Target: condensation domain-containing protein, Gammaproteobacteria: LTPVQHAYLTGRMPGQTLGGVGCHLYQEFEGHCLTASQLEQAITTLLQRHPMLHIAFRPDGQQVWLPQPYWNGVTVHDLRHNDAESRQAYLDALRQRLSHRLLRVEIGETFDFQLTLLPDNRHRLHVNIDLLIIDASSFTLFFDELNALLAGESLPAI
Starting nanobody: QVQLVESGGGSAQPGGSLRLSCAVSGSYYRLNDMGWFRQAPGKQRELVARIEIFGGSTNYADSVKGRFTISRDNGWNTVYLQSNSLKPEDSAVYYCNVEDEDSRRREVYNYWGQGTQVTVSS

Computed backbone of the complex, before any changes:
Amino acid sequence: LTPVQHAYLTGRMPGQTLGGVGCHLYQEFEGHCLTASQLEQAITTLLQRHPMLHIAFRPDGQQVWLPQPYWNGVTVHDLRHNDAESRQAYLDALRQRLSHRLLRVEIGETFDFQLTLLPDNRHRLHVNIDLLIIDASSFTLFFDELNALLAGESLPAI
Amino acid sequence: QVQLVESGGGSAQPGGSLRLSCAVSGSYYRLNDMGWFRQAPGKQRELVARIEIFGGSTNYADSVKGRFTISRDNGWNTVYLQSNSLKPEDSAVYYCNVEDEDSRRREVYNYWGQGTQVTVSS
Repeated sequence: LTPVQHAYLTGRMPGQTLGGVGCHLYQEFEGHCLTASQLEQAITTLLQRHPMLHIAFRPDGQQVWLPQPYWNGVTVHDLRHNDAESRQAYLDALRQRLSHRLLRVEIGETFDFQLTLLPDNRHRLHVNIDLLIIDASSFTLFFDELNALLAGESLPAI
Repeated sequence: QVQLVESGGGSAQPGGSLRLSCAVSGSYYRLNDMGWFRQAPGKQRELVARIEIFGGSTNYADSVKGRFTISRDNGWNTVYLQSNSLKPEDSAVYYCNVEDEDSRRREVYNYWGQGTQVTVSS
């Protein structure tokens, strides 16, 4: 870990003085007609391009490379048949849950993608990414690449 | 399909207690998170309490922390909300929400109960 990453990781662990607050990015994206299969294929491609997505962070500051990234696919919430009041209440609660969670970086959970299916082929994409593995410009690059893959484009060689 | 039966609502005095139950029946893949939401007249429906079935994590709205306890029975198909120290502000229709997860596809289906009224006299 760099000194900055080490200080951040220490602040996350339970029992640290003035610690226990995680710093991660949570973003929602809305759109039409995105499927979990398309998203999973695009993310799988991005996992091969971004080595930081393979790392777990031990409490003592060691980085551990995972031969398989800790990622079990996209979680899909099917709200297409819920009424509007139920959908909104669920989405509000989901936002609170995801925006305030601590990712389990010690087992390699440094990102998470969830997709909510809504009526009329609408969707909401929920993204968590931990700041241990991404800064603002890397975040922009990641999502530019994601959008390109979802549009059917090829990505430049690394 | 999952079917939900809520019970235990009714009237209470301030400081009283009620125990809400939500029984899950029918055909499902794997029950996951379960929770209680409430909606007072003219208000948006809001989360009250949530329990993660596998893992045991719970989450509470700030307005009920220390007074309400969510739990489940050992049979995995009933969730409870023990509502103590009730206040008039707790008056609402309480709805059960249950997640049924098809783990092969990581798809979560959301089921809602019909609601049970809780009325705390002012």
Everything said here about structure and binding is computed; nothing has been measured in a laboratory.

According to the prediction, R106V makes the binder worse at holding the target. Counting straight along the chain, R106 sits in the binder's CDR3. In the parent its side chain hydrogen-bonds to the backbone of the target's N72 and G73 and to T75, and lies against N72, G73 and V74, while its backbone pairs with the backbone of V76. In the mutant, V106 holds no lasting contact with the target, and the whole binder settles differently. Valine is short and nonpolar, so it probably cannot replace arginine's reach or its hydrogen bonds. The parent stays as it was.

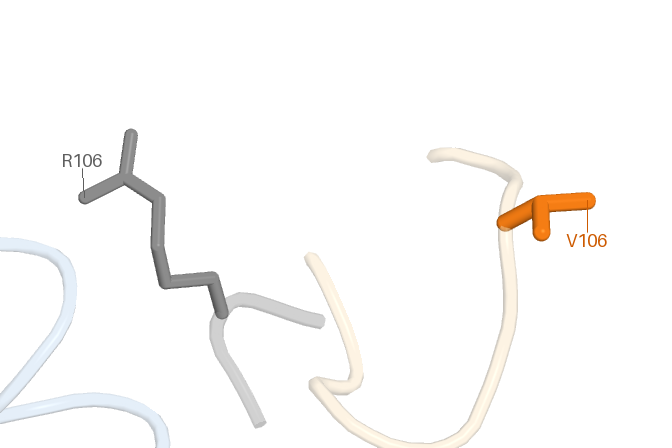
R106V in close-up, with the old side chain in gray and the new one in orange; target residues would be blue, but none lies close enough to be drawn. The close-ups each come from a single predicted structure, whose polar contacts are dashed; a bond that most other predictions lack is treated as absent in the text.

Evaluated Y109R. This mutant is predicted to bind more weakly than the parent. Y109, also in CDR3, rests against the target's D78 in the parent. The arginine that replaces it finds no stable partner, even though its positive charge might be expected to suit an aspartate. The binder shifts as a whole, and new contacts appear far from the replacement: S27 of the binder bonds with the target's E30 and H32, and Y29 of the binder lies against the target's F29. These do not make up for what is lost. The likeliest reading is that arginine's bulk and charge disturb the original fit, but the contacts do not prove it. The replacement is dropped.

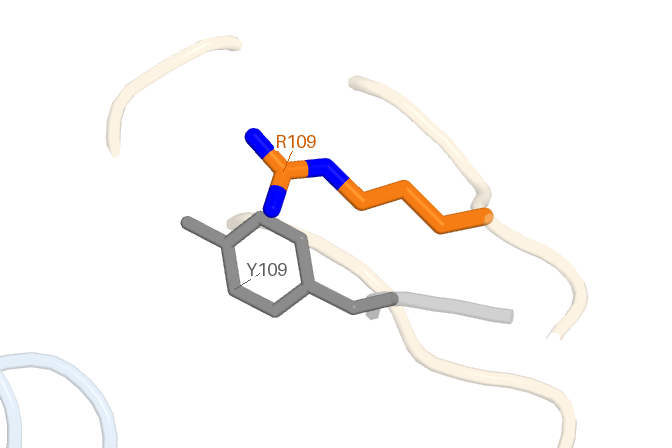
Y109R in close-up, with no target residue near enough to be drawn.

Mutant: R106H; predicted classification: strongly affinity-reducing. The parent still has R106, with its hydrogen bonds to N72, G73 and T75 of the target and its backbone pairing with V76. With histidine there, the modelling does not settle on a trustworthy placement, so no new contacts can be read. Histidine is polar but shorter than arginine, and probably cannot serve the same set of partners. R106 is retained.

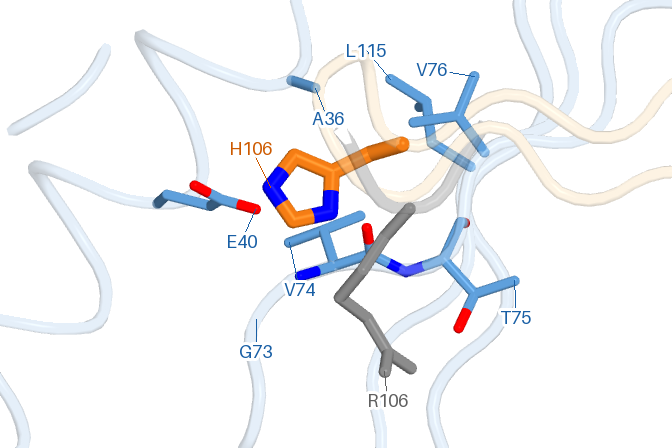
R106H modelled onto the parent's pose, near target residues G73, V74, T75 and V76, with A36, E40 and L115 also drawn.

If the binder takes on N97L and R106T together, its engagement with the target will likely be severely impaired. Both positions are in CDR3. In the parent, N97 makes only a marginal contact with the target's Y90, whereas R106 carries the hydrogen bonds and packing already described. The double mutant has no reliable predicted placement. Threonine is small and uncharged, so the loss of arginine's contacts is a plausible cause, but the two replacements are not separated here and N97L may contribute. Neither is kept.

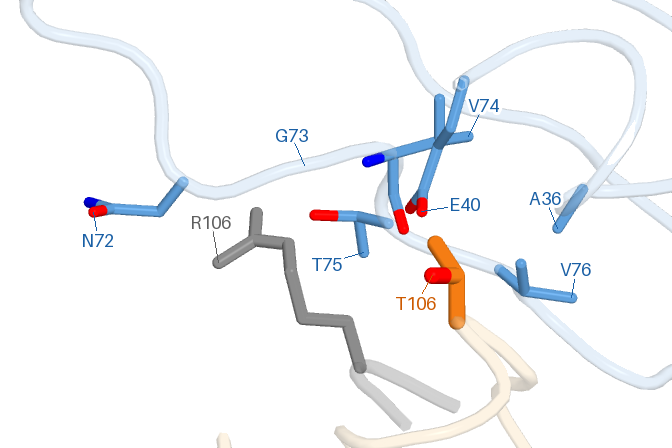
R106T, from the double mutant, modelled onto the parent's pose, near target residues N72, G73, V74, T75 and V76, with A36 and E40 also drawn.

According to the prediction, D33T makes the binder far worse at holding the target. D33 is in CDR1, and in the parent its negative charge forms a salt bridge with R97, which lies on a helix of the target. Threonine is polar but uncharged, so that attraction cannot survive, which probably matters here. The mutant's own placement is too uncertain to show what T33 does instead. The parent keeps D33.

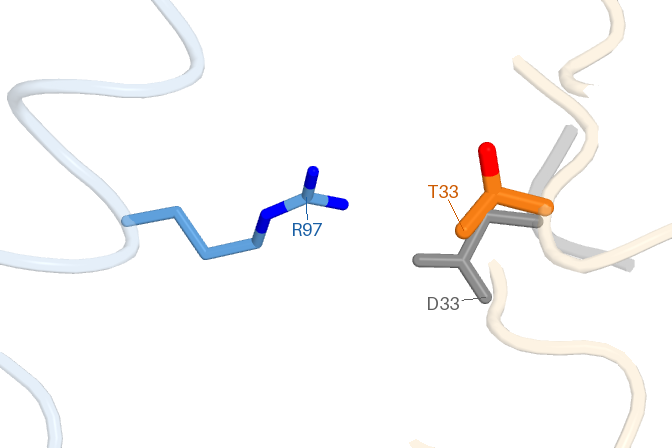
D33T modelled onto the parent's pose, beside target residue R97.

Evaluated D33Y with R106G. This double mutant is predicted to bind far more weakly than the parent. One replacement removes the negative charge facing the target's R97; the other removes the whole side chain that reaches N72, G73, V74 and T75. No dependable pose emerges. Losing either set of contacts could be harmful, and the pair cannot say how much each costs. Both are discarded.

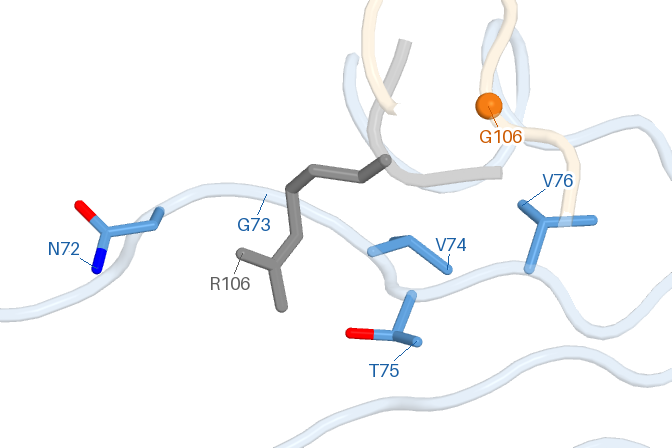
R106G, from the double mutant, modelled onto the parent's pose, near target residues N72, G73, V74, T75 and V76.

Mutant: S103P; predicted classification: affinity-enhancing. S103 is in CDR3 but has no lasting contact with the target, and neither does the proline that replaces it. The binder's overall pose moves somewhat. The listed contacts do not explain the gain; any benefit must be indirect, and its route is unknown. S103P is carried forward, so the parent now has P103.

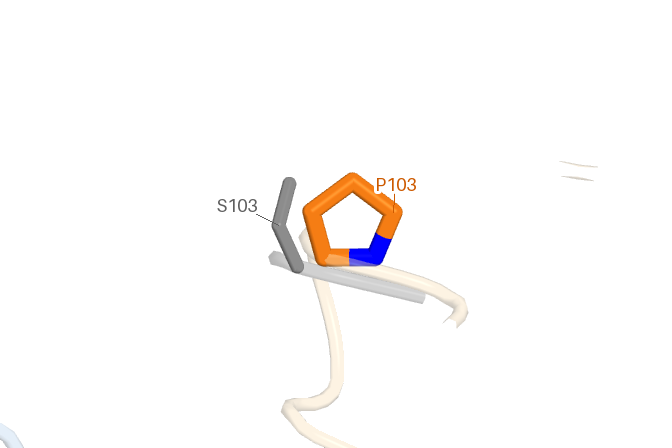
S103P in close-up, with no target residue near enough to be drawn.

If the binder takes on D33I, its engagement with the target will likely be badly impaired. In this parent, D33 still forms its salt bridge with the target's R97. Isoleucine has no charge and is nonpolar, so it offers that arginine nothing equivalent, a likely reason for the large loss. The mutant's placement is again unreliable, leaving its actual contacts unknown. D33 remains.

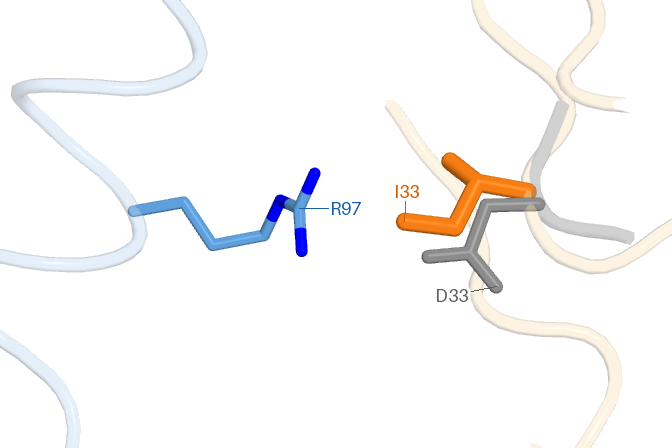
D33I in close-up, beside target residue R97.

According to the prediction, E99R makes the binder far worse at holding the target. E99, in CDR3, hydrogen-bonds to the target's Y90 and forms a salt bridge with R97, so in this parent R97 is engaged by two acidic residues of the binder, D33 and E99. Arginine reverses the charge, and would probably repel R97 where glutamate attracts it. No reliable pose is available to show how the mutant responds. E99 is kept.

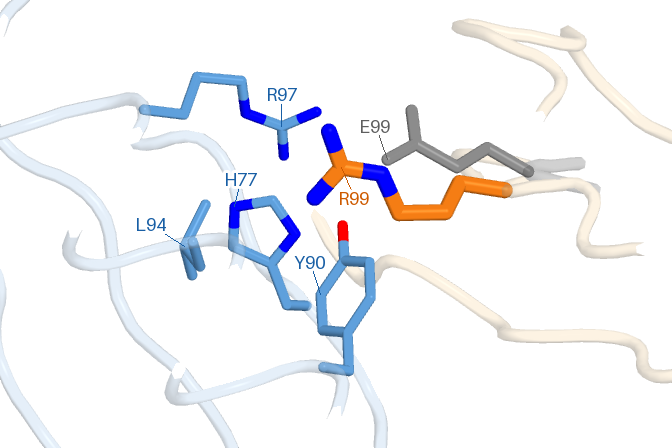
E99R modelled onto the parent's pose, near target residues H77, Y90, L94 and R97.

Evaluated N110V. This mutant is predicted to bind more strongly than the parent. N110 lies near the end of CDR3, where it packs against L79 and Y90 of the target. V110 keeps both of those contacts, and its backbone gains a hydrogen bond to N82. A nonpolar side chain probably suits the surface formed by leucine and the tyrosine ring better than a polar asparagine does. The replacement is adopted, and the parent now carries P103 and V110.

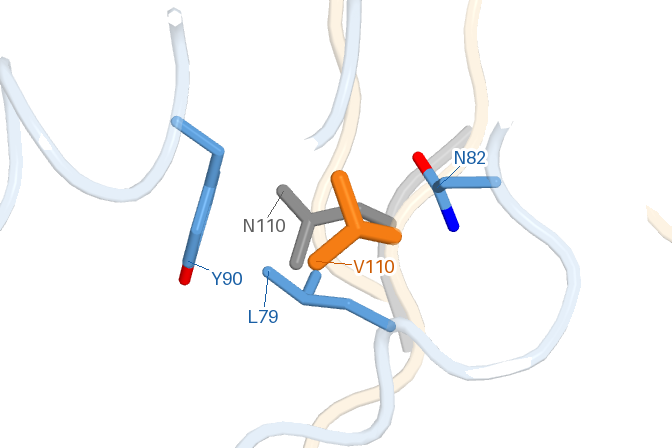
N110V in close-up, with target residues L79, N82 and Y90.

Mutant: R50N; predicted classification: affinity-neutral. R50, in CDR2, lies against the target's R97 although both are positively charged. N50 hardly reaches R97. The mutant therefore gives up some packing but also relieves a likely repulsion, and the two effects may roughly cancel. With no predicted advantage, the replacement is not taken up, and R50 stays.

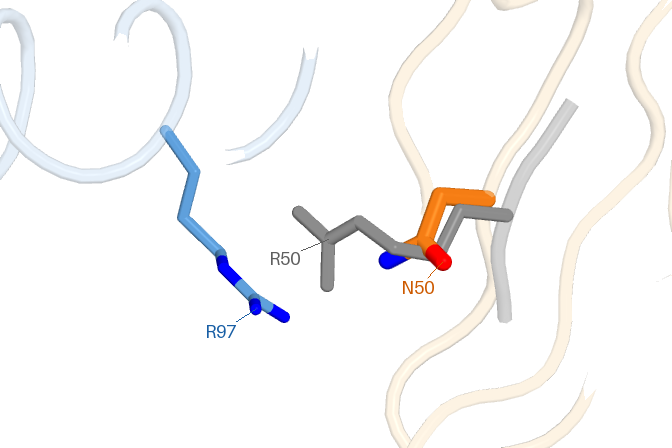
R50N in close-up, beside target residue R97.

If the binder takes on R106F, its engagement with the target will likely be impaired. In the current parent, R106 bonds to the backbone of N72 and to T75, packs on N72, G73 and V74, and pairs through its backbone with V76. F106 keeps the pairing with V76 and the packing on N72, but loses the rest. Phenylalanine is large, so bulk alone does not seem to be enough; its nonpolar ring cannot supply arginine's hydrogen bonds. The parent is unchanged.

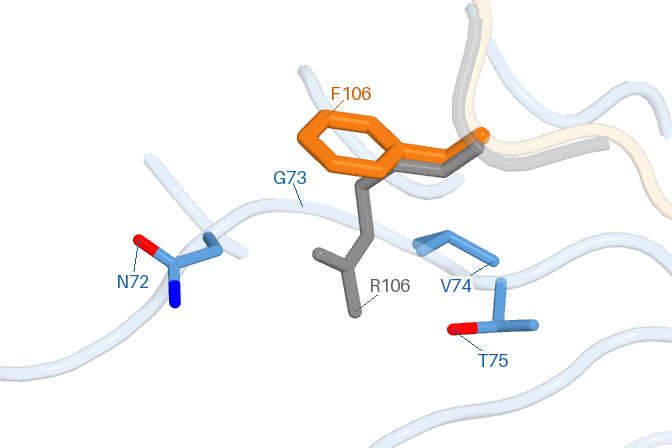
R106F in close-up, with target residues N72, G73, V74 and T75.

According to the prediction, N97S and R106S together make the binder far worse at holding the target. N97 again touches the target's Y90 only lightly, while R106 has its full set of contacts around N72 to V76. Serine is polar but very small, and at position 106 it probably falls short of those partners. The placement cannot be trusted, and the share due to N97S remains open. Both replacements are left out.

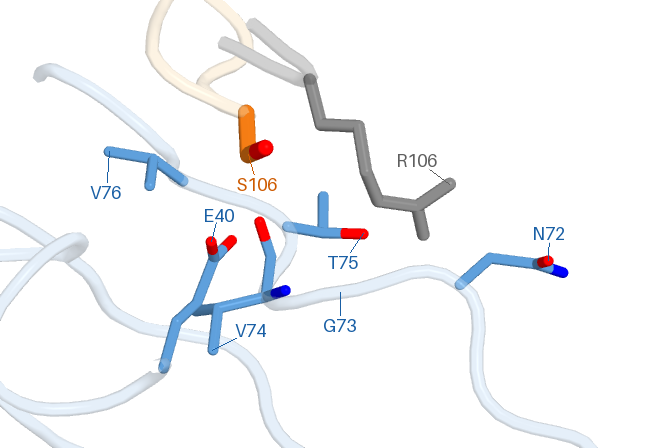
R106S, from the double mutant, modelled onto the parent's pose, near target residues N72, G73, V74, T75 and V76, with E40 also drawn.

Evaluated V108K. This mutant is predicted to bind far more weakly than the parent. V108 is in the middle of the CDR3 stretch that runs beside a strand of the target, where its backbone pairs with the backbones of V76 and D78. Lysine could in principle make the same backbone bonds, yet the model finds no reliable pose. Its long, charged side chain is probably a poor substitute for a compact nonpolar one here. V108 stays in the parent.

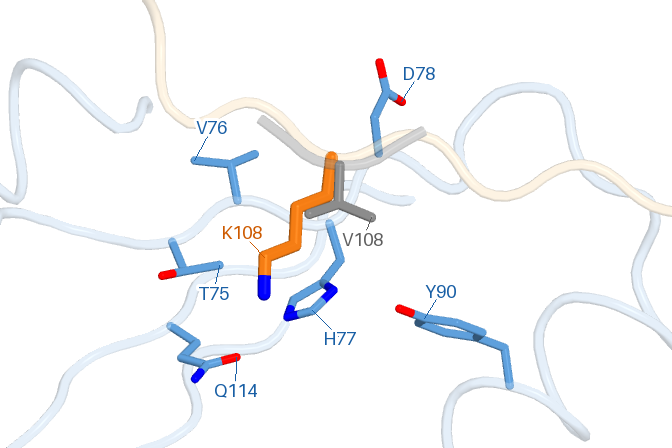
V108K modelled onto the parent's pose, near target residues T75, V76, H77, D78, Y90 and Q114.

Mutant: L31I with V108I; predicted classification: affinity-enhancing. L31, in CDR1, has no lasting contact with the target before or after. At position 108, isoleucine keeps the backbone pairing with V76 and D78 and adds packing against T75 and H77. Nearby, the binder's E107 now lies against D78 and forms a salt bridge with R80. The slightly larger nonpolar side chain at 108 probably helps fill this surface, but the two replacements are not tested apart, so the gain belongs to the pair. Both go forward, joining P103 and V110 in the parent.

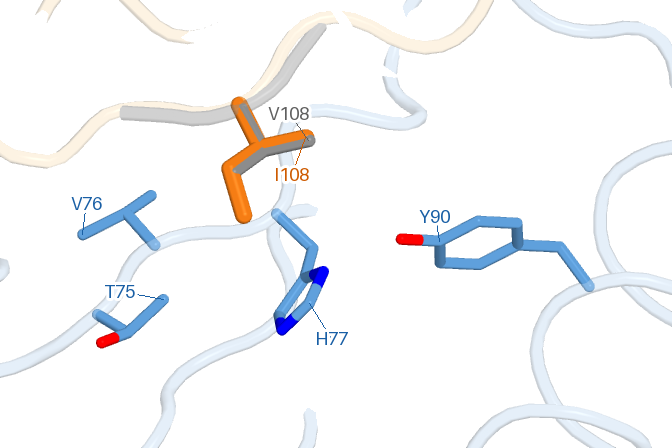
V108I, from the double mutant, in close-up with target residues T75, V76, H77 and Y90.

If the binder takes on E99Y and Y109L, its engagement with the target will likely be severely impaired. In the parent, E99 bonds to and packs on the target's Y90 and forms a salt bridge with R97. Y99 keeps only the packing on Y90. L109 still rests against D78, as Y109 does. Elsewhere, R106 gains contacts with G73 and V74, while E107 loses its packing on D78 and its salt bridge with R80. Losing the negative charge at 99 is a reasonable suspect, since tyrosine cannot offer R97 the same attraction, but the pair does not isolate it. Neither replacement is kept.

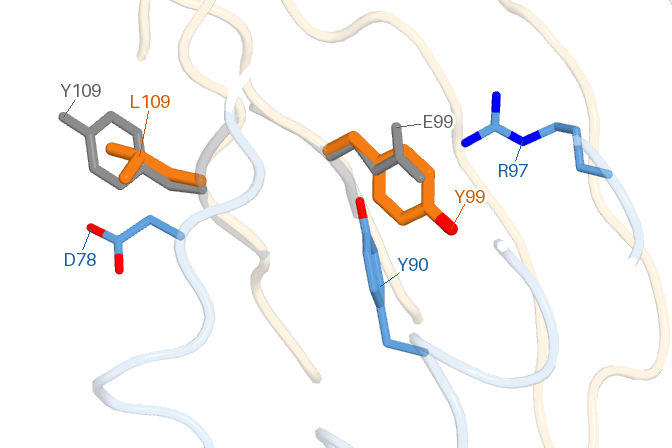
E99Y and Y109L in close-up, with target residues D78, Y90 and R97.

According to the prediction, S57E makes the binder no better or worse at holding the target. S57 is in CDR2 and has no lasting contact with the target; nor does E57. The added negative charge apparently finds no partner, which fits the flat result. S57 remains in the parent.

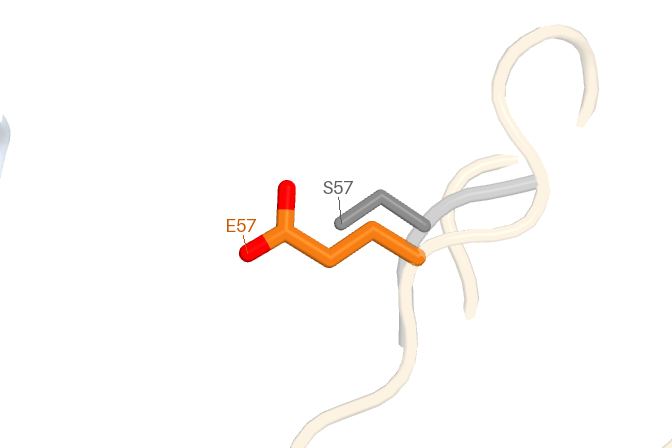
S57E in close-up, with no target residue near enough to be drawn.

Evaluated D33I, this time in the current parent. This mutant is predicted to bind as strongly as the parent. The same replacement was very costly when D33 formed a salt bridge with the target's R97. In this parent D33 only grazes R97, and I33 does the same, so there is probably little left to lose. The value of D33 thus depends on the rest of the design. The replacement is not adopted.

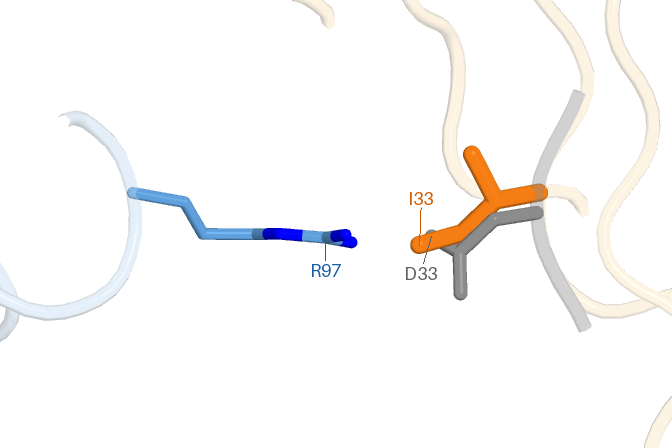
D33I in the later parent, in close-up beside target residue R97.

The best design overall is therefore the parent that carries L31I, S103P, V108I and N110V, predicted to hold the target far better than the starting nanobody does.
Final design: QVQLVESGGGSAQPGGSLRLSCAVSGSYYRINDMGWFRQAPGKQRELVARIEIFGGSTNYADSVKGRFTISRDNGWNTVYLQSNSLKPEDSAVYYCNVEDEDPRRREIYVYWGQGTQVTVSS

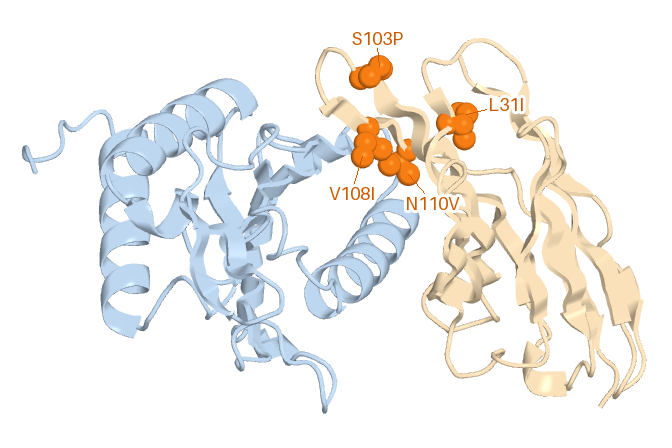
The whole final complex, with the target in pale blue, the binder in pale orange, and the side chains that differ from the start shown as orange spheres.

What the predictions favor is a CDR3 that runs along the target's T75 to D78 strand and keeps its backbone pairing there. Position 106 wants arginine: valine, phenylalanine and histidine all lose ground on their own, and threonine, serine and glycine do so in company with other replacements. None combines arginine's length with its hydrogen bonds to N72 and T75. Position 108 wants a compact nonpolar side chain. Lysine is strongly disfavored, and isoleucine looks promising, though it was tested only alongside L31I. Position 110 also favors a nonpolar residue, with valine resting against L79 and Y90.

Position 99 wants a negative charge facing the target's R97 and close to Y90. Reversing it is very costly, and tyrosine fares badly too, though only in a pair. An acid at 33 matters while it truly engages R97, and becomes dispensable once that contact fades. At 109, tyrosine is the safe choice beside D78: arginine weakens the binder, and leucine is untested by itself. Position 50 tolerates asparagine, and 57 tolerates glutamate, so neither looks like a strong lever. The framework residues F37, Q39, R45, L47 and W112 also touch the target in the final model, around E85, S86, A89 and A93 and, for W112, N82 as well, but no replacement tests them.

The things to avoid are a positive charge at 99, a short or purely nonpolar side chain at 106, and lysine at 108. S103P is a reminder that a residue with no contact of its own can still shift the prediction, here for reasons the model leaves unexplained.